# Nanobody mutations against elongation factor 1-beta

The target is elongation factor 1-beta from *Archaeoglobus fulgidus*.

Target sequence: MGSVMMKIRVMPSDVDVDLNEVLEKIKNIQMEGVEIRDSAIQPIAFGLKAIVLMAVMPDMEGIGDRYIEEIGKIEGVESVEIEDMELL

Starting nanobody, numbered sequentially along the chain: QVQLVESGGGLVQPGGSLRLSCAASGRLFSDPSIYVMAWFRQAPGQGLEAVATIIGSGGITYYADSVKGRFTISRDNSKNTLYLQMNSLRAEDTAVYYCAAANMYDPSREYWGQGTLVTVSS

Structure prediction before any mutation:
């Protein structure tokens, strides 16, 4: 059974959301086999910033969707998008 | 090339409403989902202030605290037009308003309109 790497973009609900706090909550998600390889808070445009994650997880049905859903439950998160996905 | 042209500015009384438009041309029309668009303003003697921002095809919006609840940013991708609906206008809203766009995956390239003047005065 292989692994998949996902590049995930997390958009805040408001420009004044503390993305460092959101990122810490993302890192604390307890989910079997999911591992964050890299993360950053990136400027997008016009003062807006996003969280970008590189996460690795088992290539198993529903794990990716579940992880996205868990991130979306965090206060201050407006949207969670998968920007890229690669089998490892 | 990308070109942004604002319109709809003018003189309005306090408490009034005004709708600004920004017509976008060029490659923005090809893939509007990858662009962040925004309204900025500059009041006399002041720096440039971000007013409202809209991402992609219009699902995500952000507002300055000074305009929340009064201004609404929207876009019509079929017309390649960005809007700012301004309600309950106040004297401190007097400014030149600028339309701006940037590719969210290549944000080093920003595009700006020439501005449209809004004057809120009795």
């Amino acid at each position: 059974m292989g692994s998949v790497m996902m590049k995930i973009r997390v958009m805040p609900s408001d420009v004044d959301v503390d993305l460092n706090e959101v990122l810490e909550k993302i890192k604390n998600i307890q989910m079997e086999g999911v591992e964050i390889r890299d993360s950053a808070i990136q400027p997008i445009a016009f003062g807006l910033k996003a969280i970008v994650l590189m996460a690795v997880m088992p290539d198993m049905e529903g794990i990716g969707d579940r992880y996205i859903e868990e991130i979306g439950k965090i206060e201050g998160v407006e949207s969670v998008e998968i920007e890229d996905m690669e089998l490892l | 090339q990308v070109q942004l042209v604002e319109s709809g500015g003018g003189l309005v009384q306090p408490g009034g409403s005004l709708r600004l438009s920004c017509a976008a041309s060029g490659r923005l029309f090809s893939d509007p989902s990858i662009y962040v668009m925004a309204w900025f303003r500059q009041a006399p003697g002041q720096g440039l202030e971000a007013v409202a921002t809209i991402i992609g095809s219009g699902g995500i919006t952000y507002y300055a605290d000074s305009v929340k609840g009064r201004f609404t940013i929207s876009r019509d991708n079929s017309k390649n037009t960005l809007y700012l609906q301004m309600n309950s206008l106040r004297a401190e809203d007097t400014a030149v308003y600028y339309c701006a766009a940037a590719n969210m995956y290549d944000p080093s390239r920003e595009y700006w309109g020439q501005g449209t003047l809004v004057t809120v005065s009795s």

All structures and binding outcomes here are computational estimates, and none has been measured.

## Variant 1: G58R, P107L

What do arginine in CDR2 and leucine in CDR3 do to the starting design?

Result: The pair is predicted to be very harmful. Originally, binder G58 has no stable contact and P107 grazes target I44. The variant cannot be placed reliably, so contacts offer no explanation. The starting design remains the current lead.

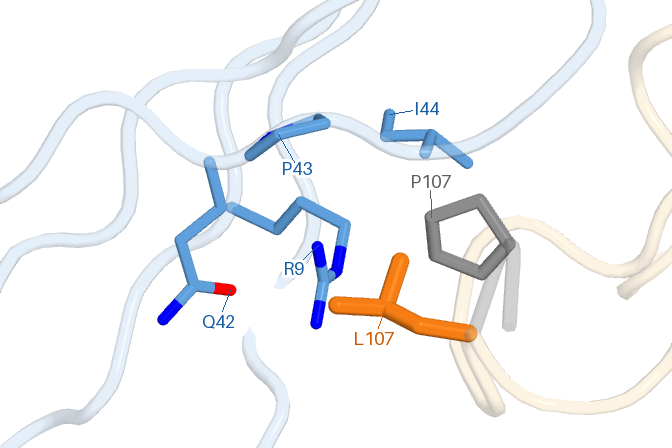
P107L near target R9, Q42, P43 and I44, with the old side chain gray, the new one orange and target residues blue. In every panel, a dashed line is a polar contact in that particular model; a bond that most other predictions lack is treated as absent in the text.

## Variant 2: P32V, I34S, G58R

How does G58R fare alongside two CDR1 mutations?

Result: The set is predicted to be harmless, with no clear gain. Binder R58 forms a salt bridge with target E81, while positions 32 and 34 stay off the interface. Losses elsewhere, including binder E110 against target F46, may offset the bridge. The current lead stands.

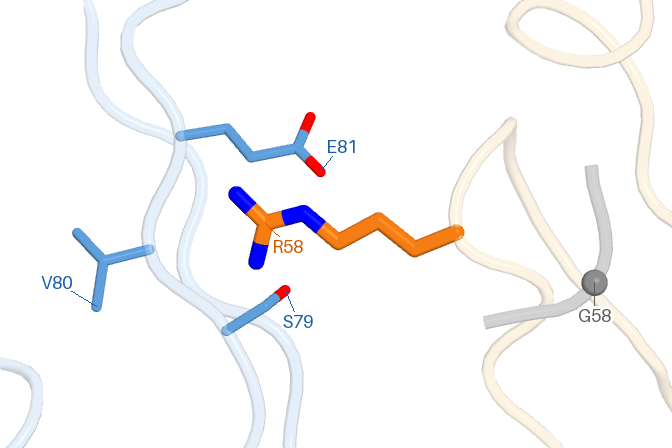
G58R with target S79, V80 and E81.

## Variant 3: P32V, G58R, N103L, P107L

What happens when P32V and N103L join the first pair?

Result: This combination is predicted to be helpful and becomes the current lead. Binder R58 rests against target E81, L107 against target P43, and L103 brushes target I44. Binder Y105 gains a backbone-to-backbone hydrogen bond with that same I44, a natural way to engage a strand. Comparison with variant 1 implicates P32V, N103L or both, perhaps through loop shape, since V32 makes no lasting contact.

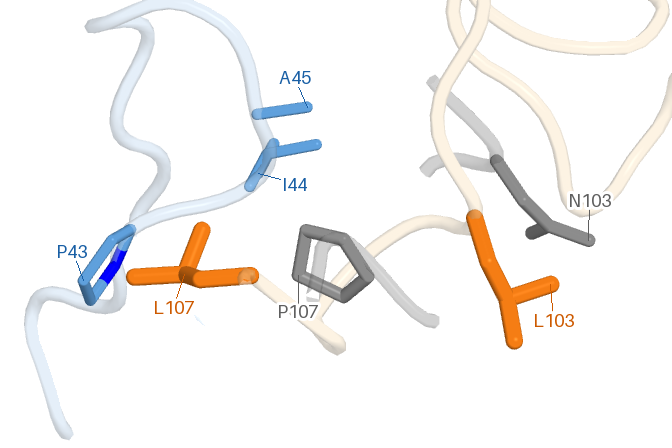
P107L and N103L beside target P43, I44 and A45.

## Variant 4: I34S, L103S, L107P, E110D

How do smaller side chains perform in CDR1 and CDR3?

Result: They are predicted to be harmful and are dropped. Binder P107 gives up leucine's packing on target P43, the shorter D110 loses target F46, and Y105 loses its backbone bond to target I44. A looser CDR3 is a plausible cause.

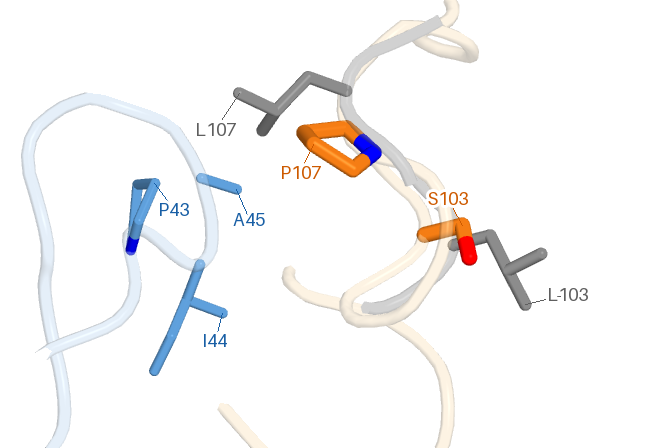
L107P and L103S beside target P43, I44 and A45.

## Variant 5: Y62A, A101F, Y105E

What follows from replacing two tyrosines and enlarging A101?

Result: The prediction is strongly harmful, and the current lead stays. In the lead, binder Y62 lies against target M11, P12, D14 and L48 and hydrogen-bonds to the P12 backbone. Binder Y105 meets target I44, V52 and E83. Losing these rings may explain why no dependable complex emerges, though crowding by F101 near target F46 could contribute.

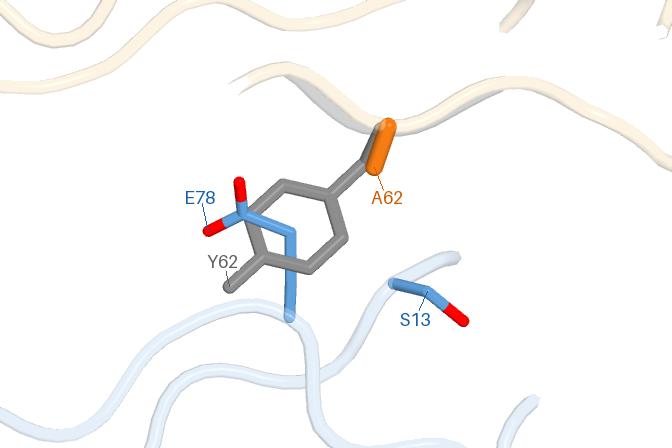
Y62A with target S13 and E78.

## Variant 6: S57A, L103D, L107P, E110S

What if CDR3 takes aspartate, proline and serine while CDR2 takes alanine?

Result: These mutations are predicted to be harmful and are not kept. Binder D103 loses the light touch on target I44, P107 no longer packs against target P43, and S110 leaves target F46. Position 57 stays out of contact, so reduced nonpolar packing by CDR3 seems the likelier cause.

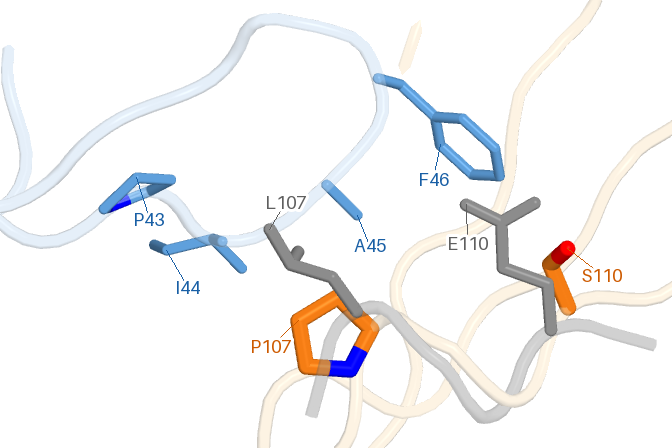
L107P and E110S with target P43, I44, A45 and F46.

## Variant 7: S33G, R58G

What is the effect of two new glycines?

Result: A very harmful effect is predicted, leaving the current lead in place. Binder G58 loses arginine's contact with target E81, while position 33 has no stable partner either way. Glycine may also loosen the loops, but the two mutations' effects cannot be separated.

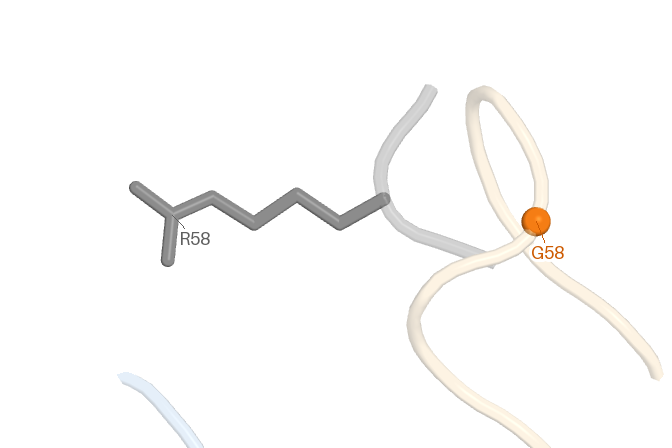
R58G, with no target residue near enough to be drawn.

## Variant 8: V36L, Y62N, Y105S, E110Y

How does the binder respond when positions 62 and 105 shrink while 36 and 110 grow?

Result: The exchange is predicted to be severely harmful and is discarded. No reliable binding arrangement appears. As in variant 5, both interface tyrosines are gone. Binder V36 and E110 previously touch target F46, so added bulk there may also interfere.

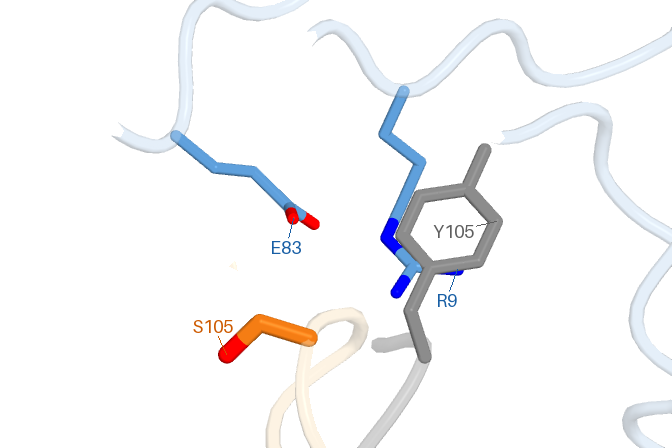
Y105S with target R9 and E83.

## Variant 9: R58G, L103N, L107P

What happens when three positions return to their starting residues?

Result: The reversal is predicted to be harmful, so the current lead holds. Binder G58 loses target E81, N103 loses target I44, and P107 loses target P43. Only P32V remains from variant 3, and it evidently cannot supply that gain alone.

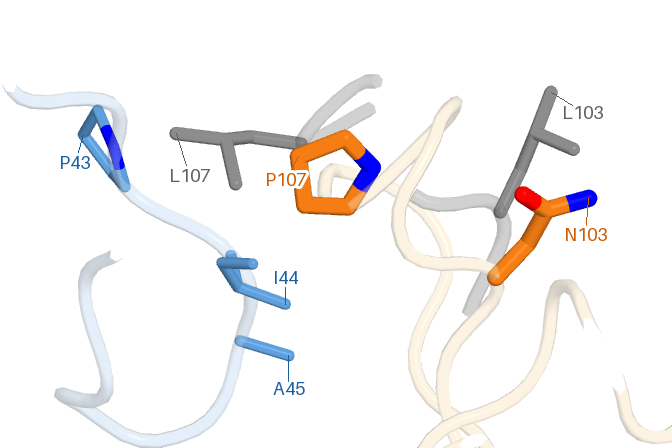
L107P and L103N beside target P43, I44 and A45.

## Variant 10: V36Y, I60Y

How do tyrosines compare with two branched side chains?

Result: They are predicted to be harmful and are set aside. Binder Y36 keeps target F46 but trades A45 for L48, while position 60 moves from target S79 to S13 and D14. The nanobody shifts, possibly to accommodate the rings, separating binder A38 from target F46 and binder R58 from target E81.

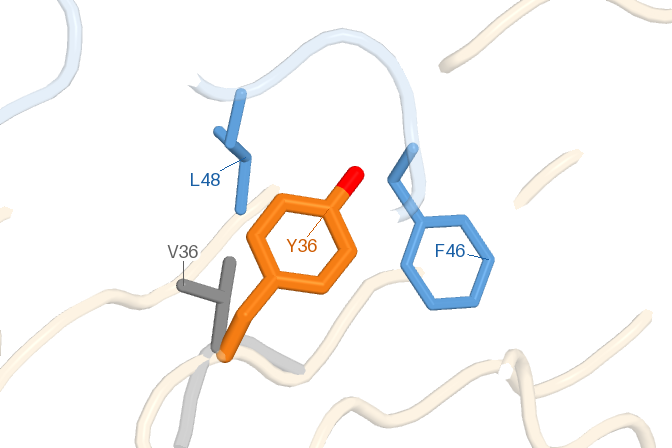
V36Y with target F46 and L48.

## Variant 11: V32P, Y35V, R58G, L107P

What does a different set of reversals do together with Y35V?

Result: It is predicted to be harmless, roughly matching the current lead without replacing it. Binder G58 loses target E81, and P107 only skims target P43, I44 and A45, so R58 and L107 appear dispensable here. Unlike variants 4, 6 and 9, this one retains L103. That suggests the leucine matters, although the CDR1 mutations cloud the comparison.

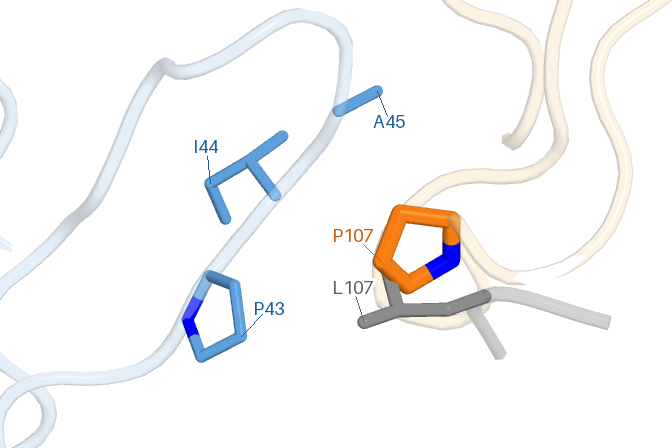
L107P beside target P43, I44 and A45.

## Variant 12: I55W, A102I

What comes of enlarging two hydrophobic contact residues?

Result: The enlargement is predicted to be highly harmful and is not adopted. In the current lead, binder I55 touches target M11 and A102 touches target F46. The variant has no trustworthy placement, perhaps because one or both sites lack room.

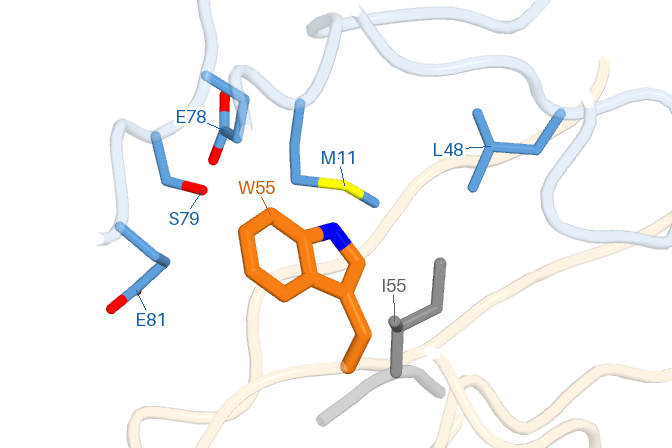
I55W with target M11, L48, E78, S79 and E81.

## Variant 13: I60R, Y105L, L107F, E110M

How does arginine in CDR2 combine with three nonpolar replacements in CDR3?

Result: Together they are predicted to be very harmful, and the current lead stays. Beforehand, binder I60, L107 and E110 meet target S79, P43 and F46, respectively. Leucine cannot reproduce a tyrosine hydroxyl, so the hydrogen bond from Y105 to target E83 is probably lost, but the complex is too uncertain to assign blame.

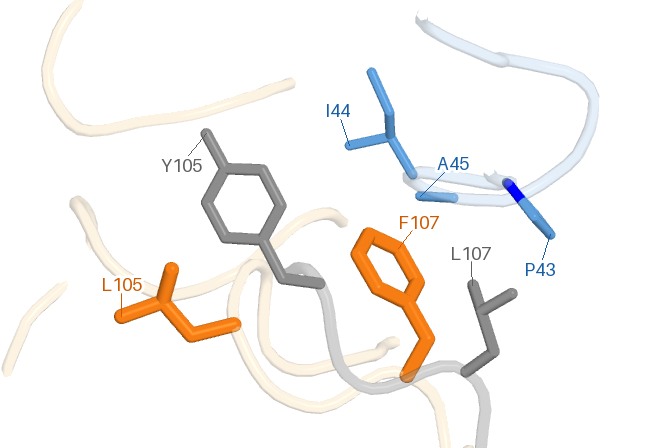
Y105L and L107F with target P43, I44 and A45.

## Variant 14: I60Y, E110F

What do aromatic rings do at positions 60 and 110?

Result: The pair is predicted to be strongly harmful and is dropped. The rings replace binder side chains touching target S79 and F46, and no convincing complex forms. Both variants containing I60Y fare poorly, hinting at excess bulk, though neither isolates it.

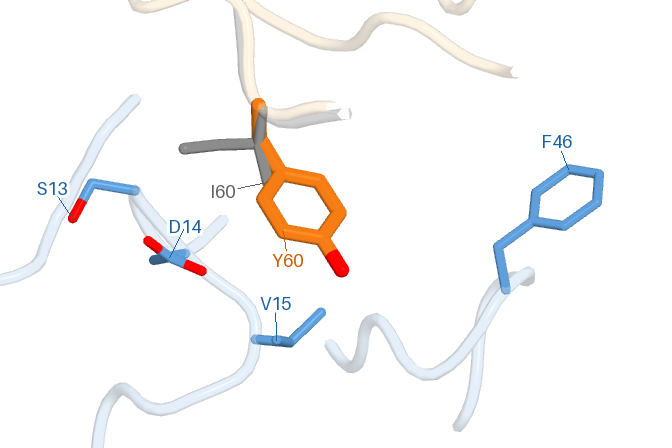
I60Y with target S13, D14, V15 and F46.

## Variant 15: I34S, I55V

What happens when two isoleucines become smaller residues?

Result: The change is predicted to be helpful, and this variant becomes the current lead. Binder V55 keeps the hydrophobic contact with target M11, while position 34 remains off the interface. Binder T53 and L107 lose their packing on target L48 and P43, respectively, so the contacts do not explain the gain.

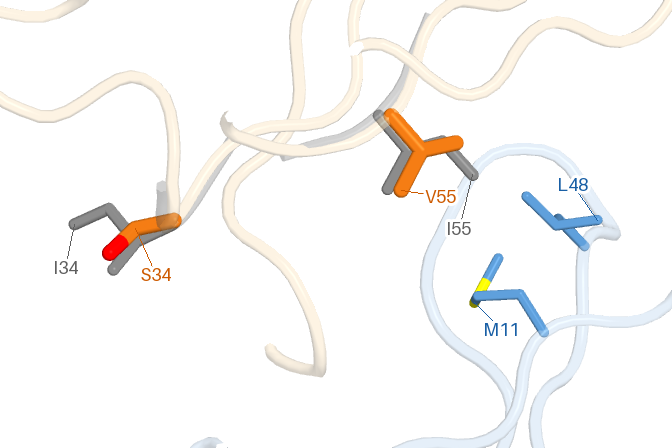
I55V and I34S with target M11 and L48.

## Variant 16: Y35R, S57A, E110N

How does one mutation in each CDR affect the current lead?

Result: The trio is predicted to be helpful and is carried forward. Binder N110 preserves the contact with target F46, while positions 35 and 57 have no stable partners before or after. Binder L107 regains target P43. A neutral amide may suit the phenyl ring better than glutamate, and a more positive binder may suit this acidic target, but no single mutation can be credited.

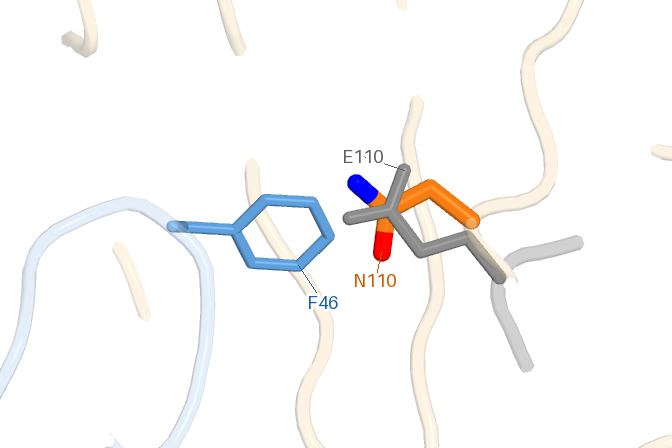
E110N beside target F46.

## The final design

Variant 16 is the best overall and is predicted to bind far better than the start. It carries P32V, I34S, Y35R, I55V, S57A, G58R, N103L, P107L and E110N.

Final sequence: QVQLVESGGGLVQPGGSLRLSCAASGRLFSDVSSRVMAWFRQAPGQGLEAVATIVGARGITYYADSVKGRFTISRDNSKNTLYLQMNSLRAEDTAVYYCAAALMYDLSRNYWGQGTLVTVSS

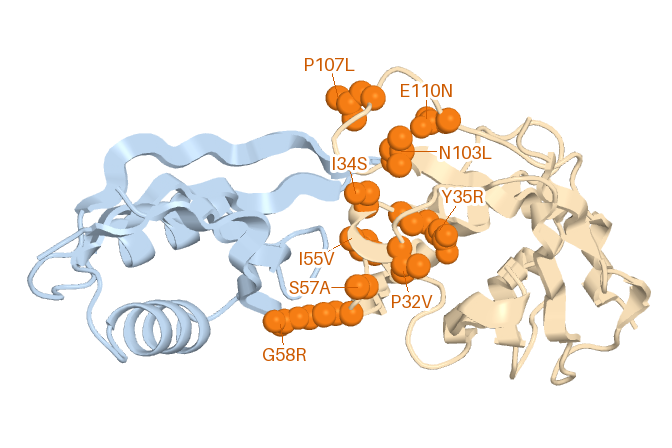
The whole final complex, with the target pale blue, the binder pale orange and side chains that differ from the start as orange spheres.

## What this target wants from a binder

The predictions favor a largely hydrophobic cradle for target F46, built from binder V36, A38, F40, A100 and A102, with neutral N110 alongside. They also favor tyrosines at binder positions 62 and 105, which combine packing with hydrogen bonds: Y62 to the backbone of target P12, and Y105 to target E83 and the backbone of I44.

Aliphatic side chains support this core, with binder V55 on target M11, I60 on target E78, M104 on target R9 and I44, and L107 on target P43. Leucine at binder position 103 seems favored despite little direct contact. Binder K68 and R58 form salt bridges with target D14 and E81, respectively, although the value of R58, like that of L107, depends on the surrounding sequence.

The predictions disfavor replacing the two tyrosines, making position 103 polar, adding bulk at 36, 55, 60 or 102, and placing large hydrophobic or aromatic residues at 110. Each of these cautions rests on mutations made in combination.